# Editing a nanobody against a bacterial PPC domain-containing protein

Target, a bacterial PPC domain-containing protein: MLNYEFKKIKDTYILRLNKGAEIIQSIKDFCNENNIKTGTVQGIGAVNSATFGFFNPENKKYQERTFSDPREITSLLGNITTKNGEIYLHLHMNTSGADYNTIGGHLISATISLTGEIFITQIDTAIERFHDENTGLNLFKF

Starting nanobody, numbered sequentially along the chain: QVQLVESGGGLVQAEGSLRLSCLVSGDLISIYSSGWYRQAPGKQREFVARINSRGKTEYADSVRGRFTISKDNSKKTLYLQMGSLQPEDTAVYYCRLDVHFSYWGQGTQVTVSS

Predicted structure:
């Protein structure tokens, strides 16, 4: 179920994610409902569950860790594009916990514990992604 | 640790059926698109079917009408129902979770004999 509220000003959306919202799915749903196919994402907030990824270039394997303690979102940054006609989010996030240490990486999933405060700027163009076998990544296609 | 574990492969006669399963750790199948790919010996891995987080499906032309992709978010499982199998369907079938970095299963062998 969608768990956000927003306001639109020209090409900018000011979005609040409510407690319990999962960040990736909520922004994807928001983009689908508002026909946002290309844009930028920036935000801050608080989470009580976050899973981060890291691609290890030495062994070409994907690593991930989940943190279940309350954490401040000190940065949430990324972009909105499409892949196979579907909204594709590429977001990185940094967080700090009660010890003020910073932990972050590629955002795989995270749940809002209090609020998420997000600005989305729509870009009026189409950027698709393609899977590149050489890197193993979903790259921008120009 | 995200893991994708395929099962259901095997040897089957032409025109037969098989159902592949892929157990995906976590709740990621509800968030991300997932799908099936296959690779025959000496060939590049090719797309078979995908299903997005909202349930929309897509198929390669070579399997449309014969294969059905589905998922059960509560069981964290992706399925491929394969019908009317032909020898040309012989391959290792891989489950994929479409995050920015690819998550792939180890594959399950499907062999279709005439």

All structures here are modelled, and every effect on binding is a prediction, not a measurement.

## The three CDR loops

Problem: Can Ile31Leu + His100Asp be regarded as beneficial for engaging the target?

Solution: No, the pair is predicted to be inconsequential. In CDR1, Leu31 keeps isoleucine's contact with target Glu22 and backbone hydrogen bond to Lys28, but loses Ile24. In CDR3, Asp100 meets target Tyr88, His90 and His106 much as histidine does, and adds a backbone hydrogen bond to Asn138. Binder Tyr103 loses its hydrogen bond to target Glu64. Gains and losses may cancel, and the starting design stays.

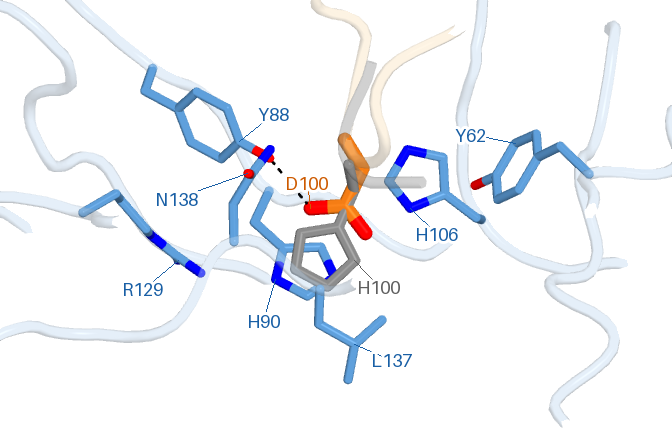
His100Asp, with the old side chain gray, the new one orange, and target residues including Tyr88, His90, His106 and Asn138 blue. Each close-up shows one of several predicted models, with close polar atoms joined by dashes; some don't hold up in repeat predictions, and the text doesn't count them.

Problem: If we introduce Ser53Gly, should we expect the binder to improve?

Solution: No, expect no meaningful change. Ser53 in CDR2 only grazes target Gln25 and Lys28, so glycine, which makes no lasting contact, probably gives up little. Binder Arg54 also loses its contact with target Asn32, and binder Tyr103 its hydrogen bond to target Glu64. The edit is dropped.

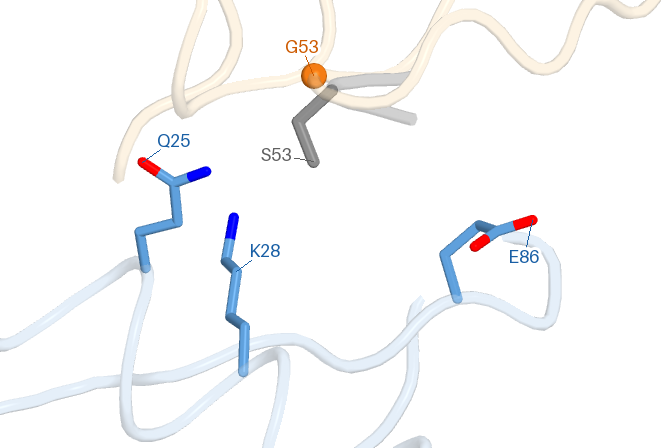
Ser53Gly with target Gln25, Lys28 and Glu86.

Problem: What happens to binding in the Asn52Gln candidate?

Solution: It is predicted to go up. Both amides rest against target Glu86, but with glutamine in place, neighbouring binder Ser53 gains hydrogen bonds to target Lys28 and Glu86. The extra methylene may let CDR2 settle where its polar groups find partners. This becomes the best design so far.

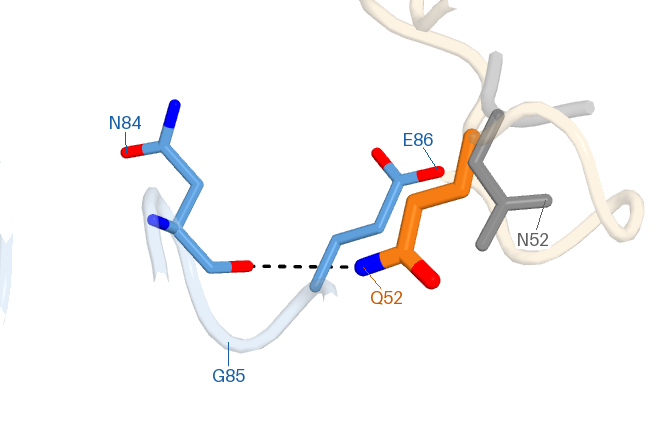
Asn52Gln with target Asn84, Gly85 and Glu86.

Problem: Can you tell whether Tyr32Met damages the interface?

Solution: Yes, predicted binding suffers badly. Tyr32 in CDR1 lies against target Ile108 and hydrogen-bonds to its backbone. With methionine, the binder cannot be placed reliably, so there are no new contacts to compare. The site probably favors a rigid ring with a hydroxyl, and methionine offers neither. Tyrosine stays.

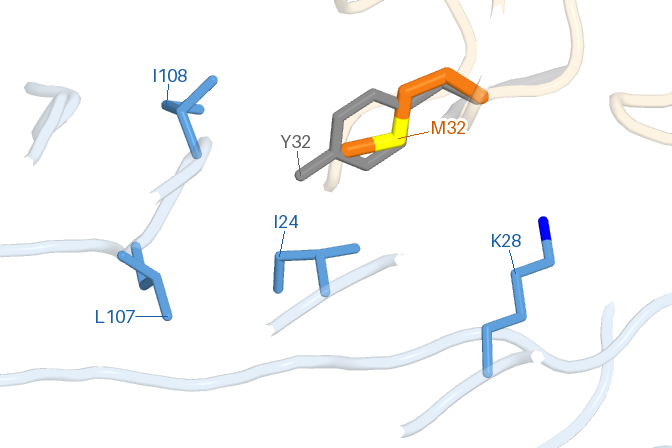
Tyr32Met with target Ile24, Lys28, Leu107 and Ile108.

Problem: What's the likely effect of Ile31Leu + Ser102Phe?

Solution: A predicted gain in binding. Leu31 keeps isoleucine's contacts with target Glu22, Ile24 and Lys28 and adds Gln25. In CDR3, Ser102 only brushes target His131 and Gly136, whereas Phe102 rests against His131. A few contacts disappear elsewhere, including the hydrogen bond from binder Ser53 to target Lys28. Burying more surface may explain the gain, though neither edit can be credited alone. Both are carried forward.

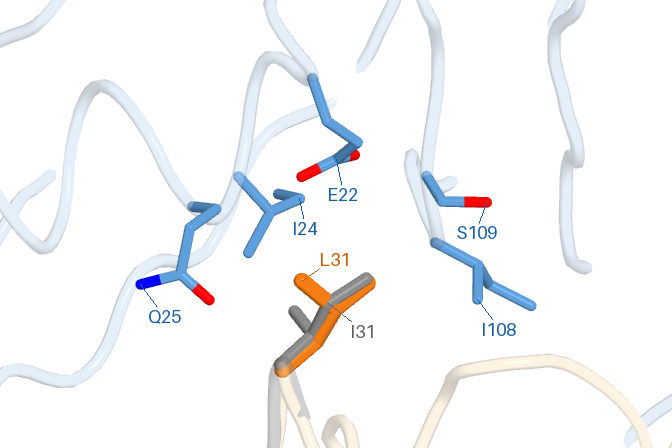
Ile31Leu with target Glu22, Ile24, Gln25 and Ile108.

## Around target Glu86, Lys83 and the Ile24 helix

Problem: In your opinion, does Ser33Thr + Gln52Asn push affinity up or down?

Solution: Down, by prediction. In CDR1, Thr33 loses serine's faint contact with target Glu86. Binder Gln52 hydrogen-bonds to the backbone of target Asn84 and leans on Glu86, while the shorter asparagine hardly reaches Glu86. Binder Ser53 also loses a hydrogen bond to that glutamate. This fits the earlier preference for glutamine, although threonine may contribute. Neither edit is kept.

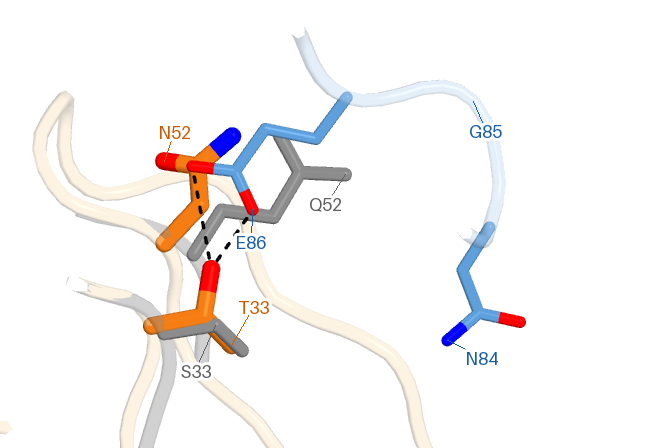
Ser33Thr + Gln52Asn with target Asn84, Gly85 and Glu86.

Problem: Can Leu31Glu be regarded as beneficial for engaging the target?

Solution: No, it is predicted to be severely detrimental. Binder Leu31 fits against target Glu22, Ile24 and Gln25 at the start of a helix, and glutamate leaves no dependable model of the complex. A carboxylate would plausibly be repelled by Glu22 and poorly solvated beside Ile24, difficulties that leucine and isoleucine both avoid. Leucine stays.

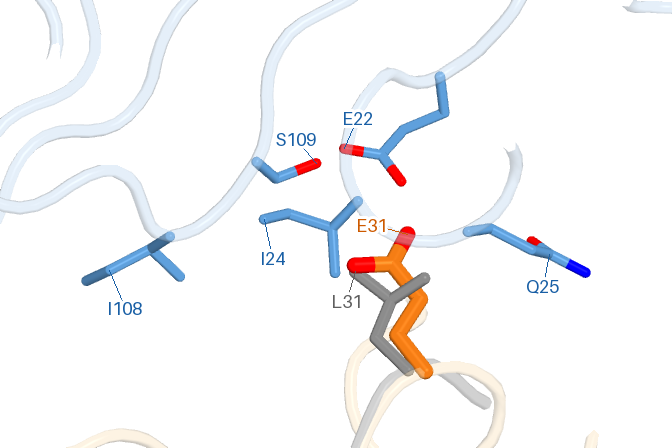
Leu31Glu with target Glu22, Ile24 and Gln25.

Problem: If we introduce Ser30Asp + Asp98Ser, should we expect the binder to improve?

Solution: No, expect a steep decline. Ser30 in CDR1 only skims target Gln25, but Asp98 in CDR3 forms a salt bridge with target Lys83 and a hydrogen bond with Asn138. The edited binder has no trustworthy placement. Losing the salt bridge is a plausible cause, though the new charge at position 30 could also matter. Both edits are dropped.

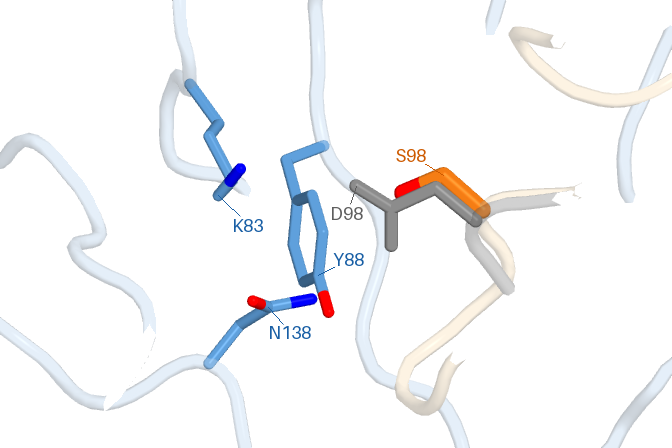
Asp98Ser with target Lys83, Tyr88 and Asn138.

Problem: What happens to binding in the Ser33Arg candidate?

Solution: It is predicted to fall sharply. Binder Ser33 sits just within reach of target Glu86, so arginine might seem to offer a salt bridge, yet no convincing complex emerges. There may simply be too little room for so long a side chain. Serine stays.

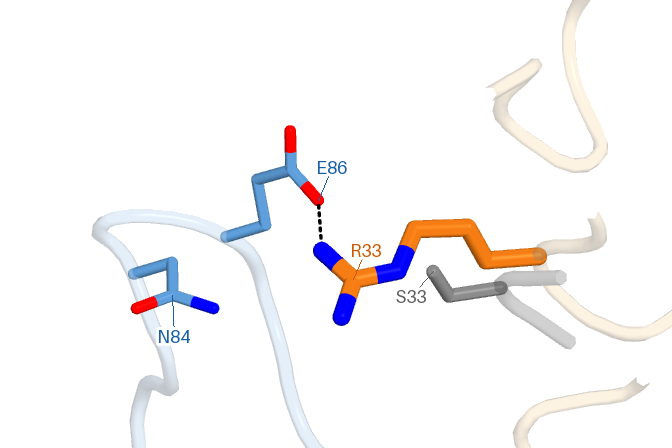
Ser33Arg with target Asn84 and Glu86.

Problem: Can you tell whether Ser30Ala + Asp98Val damages the interface?

Solution: Yes, modelled binding suffers greatly, and the binder's position becomes uncertain. Valine cannot reproduce aspartate's bonds to target Lys83 and Asn138, while alanine alters only a marginal contact with target Gln25. Both candidates lacking binder Asp98 fare very poorly, which suggests its carboxylate matters, but both also change Ser30. Neither edit is kept.

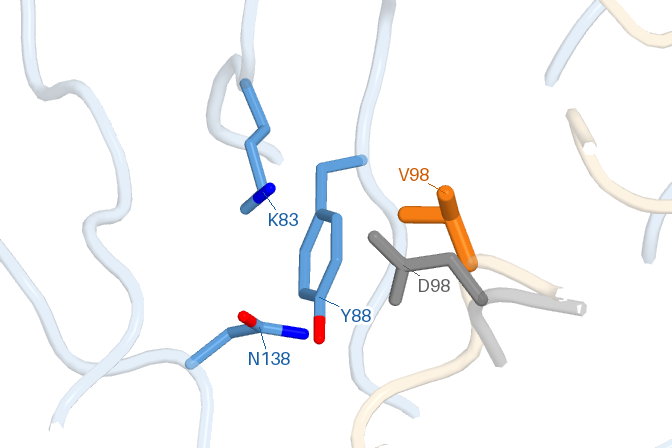
Asp98Val with target Lys83, Tyr88 and Asn138.

## The CDR3 and CDR2 contacts

Problem: What's the likely effect of Phe102Gln?

Solution: No real change is predicted. Binder Gln102 lies against target His131, as phenylalanine does, and adds a hydrogen bond to target Asn138. That bond may compensate for the lost ring, so the position does not appear to require an aromatic residue. The best design so far retains Phe102.

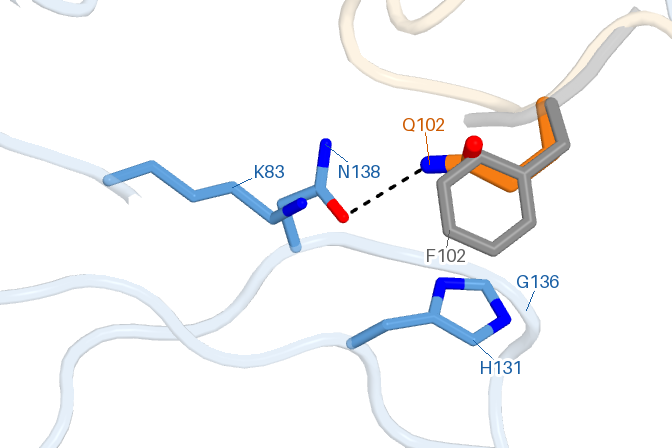
Phe102Gln with target His131, Gly136 and Asn138.

Problem: Would you say Gln52Lys pushes affinity up or down?

Solution: Far down, in the prediction. Lysine preserves glutamine's hydrogen bond to the target Asn84 backbone and its contact with Glu86, without forming a salt bridge. The losses lie in CDR3: binder Asp98 lets go of target Lys83 and Asn138, and binder His100 loses its backbone-to-backbone bond with Asn138. The local contacts do not explain this, though lysine may shift how the binder sits. Glutamine stays.

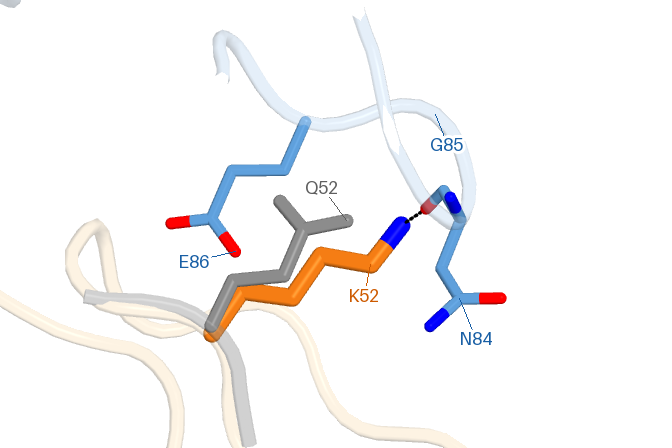
Gln52Lys with target Asn84, Gly85 and Glu86.

Problem: Can Phe101Met be regarded as beneficial for engaging the target?

Solution: No, its predicted effect is negligible. Phe101 in CDR3 nestles against target Phe55, Tyr62 and Leu137, and methionine keeps only Tyr62. The contacts do not explain why this costs so little, though methionine does keep the position hydrophobic. The edit is not adopted.

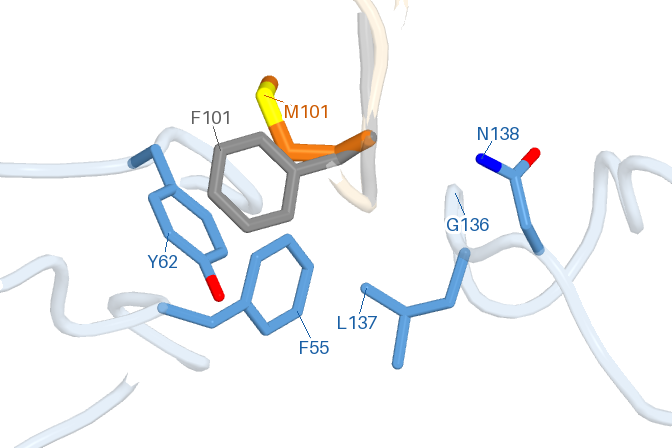
Phe101Met with target Phe55, Tyr62 and Leu137.

Problem: If we introduce Arg50Asp, should we expect the binder to improve?

Solution: No, expect about the same binding. Arg50 in CDR2 scarcely reaches target Asn84, and aspartate has no persistent partner, so the charge reversal probably falls outside the working interface. Contacts shuffle elsewhere: binder Ser53 regains its bond to target Lys28, and a backbone bond to target Tyr88 passes from binder Val99 to His100. Arginine stays.

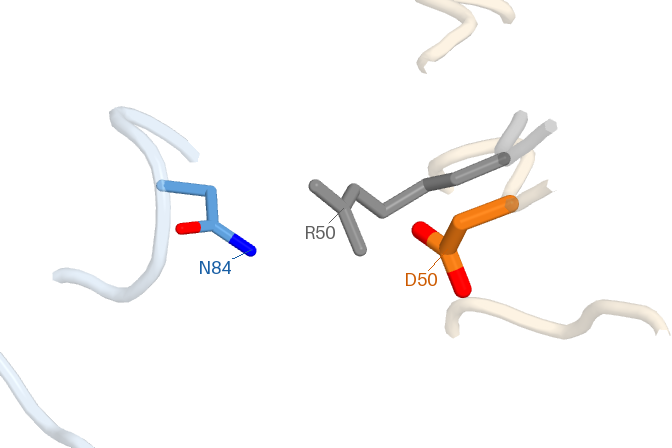
Arg50Asp with target Asn84.

Problem: What happens to binding in the Phe101Trp candidate?

Solution: It is expected to rise. Tryptophan keeps phenylalanine's contacts with target Phe55, Tyr62 and Leu137 and extends to Gly53 and His106. Its broader ring system seems to fill space on these strands that phenylalanine and methionine both leave open. This becomes the best design so far.

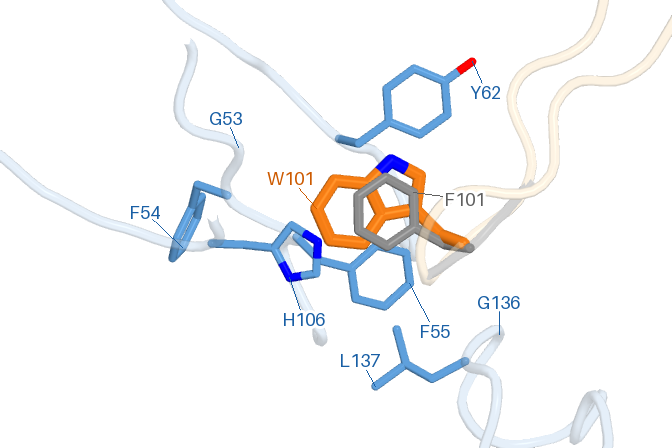
Phe101Trp with target Gly53, Phe55, Tyr62, His106 and Leu137.

Problem: Can you tell whether Tyr103Arg damages the interface?

Solution: No, binding is predicted to hold. Tyr103 in CDR3 lies against target Tyr62 and Glu64 and hydrogen-bonds to the latter. Arginine stays against Tyr62, hydrogen-bonds to it and forms a salt bridge with Glu64. Among other shifts, binder Trp101 gains target Phe54, while binder Arg54 loses its salt bridge to target Asp29. The exchanges appear to balance, and tyrosine stays.

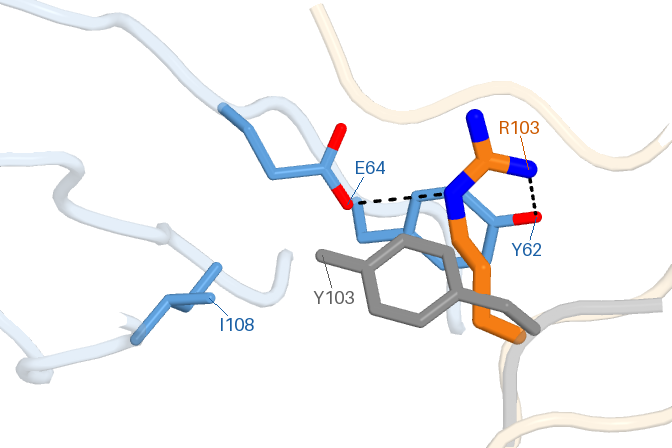
Tyr103Arg with target Tyr62 and Glu64.

Problem: What's the likely effect of Arg54Lys + Phe102Asn?

Solution: A predicted loss in binding. In CDR2, Lys54 keeps arginine's salt bridge with target Asp29 but loses its contact with Asn32. Binder Asn102 hydrogen-bonds to target His131 instead of lying against it as phenylalanine and glutamine do. Reduced packing at either site could be responsible, and neither edit is kept.

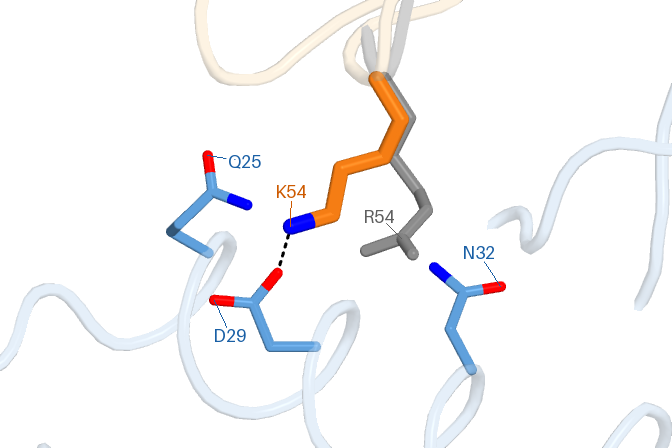
Arg54Lys with target Gln25, Asp29 and Asn32.

## The whole interface

The best design overall carries Ile31Leu + Asn52Gln + Phe101Trp + Ser102Phe. It is predicted to bind far better than the start, with moderate confidence in the modelled interface.

Final nanobody: QVQLVESGGGLVQAEGSLRLSCLVSGDLISLYSSGWYRQAPGKQREFVARIQSRGKTEYADSVRGRFTISKDNSKKTLYLQMGSLQPEDTAVYYCRLDVHWFYWGQGTQVTVSS

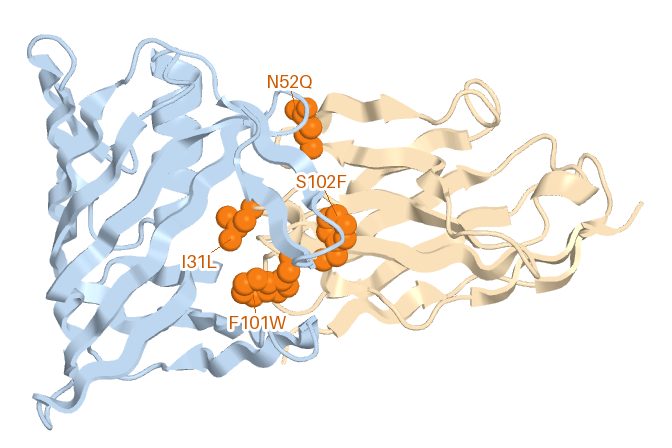
The final complex, with the target pale blue, the binder pale orange and side chains that differ from the start as orange spheres.

The predictions favor a binder whose CDR3 covers the target's strands. Tryptophan suits binder position 101, against target Phe55, Tyr62, His106 and Leu137, and position 102 appears to want enough length to lie against target His131, as phenylalanine and glutamine have. Binder Asp98 is best left facing target Lys83 and Asn138. Binder position 103 accepts tyrosine or arginine opposite target Glu64, and histidine or aspartate at 100 can bond to target Tyr88.

In CDR1, the predictions favor a hydrophobic residue at 31 beside target Ile24, tyrosine at 32 for target Ile108, and a small residue at 33. In CDR2, they favor glutamine at 52, with Ser53 bonding to target Glu86 and binder Arg54 reaching target Asp29 and Asn32.

They argue against glutamate at binder position 31, methionine at 32, arginine at 33 and lysine at 52. A nearby acid such as target Glu86 is not enough reason to add a positive charge, since size and fit appear to matter more there.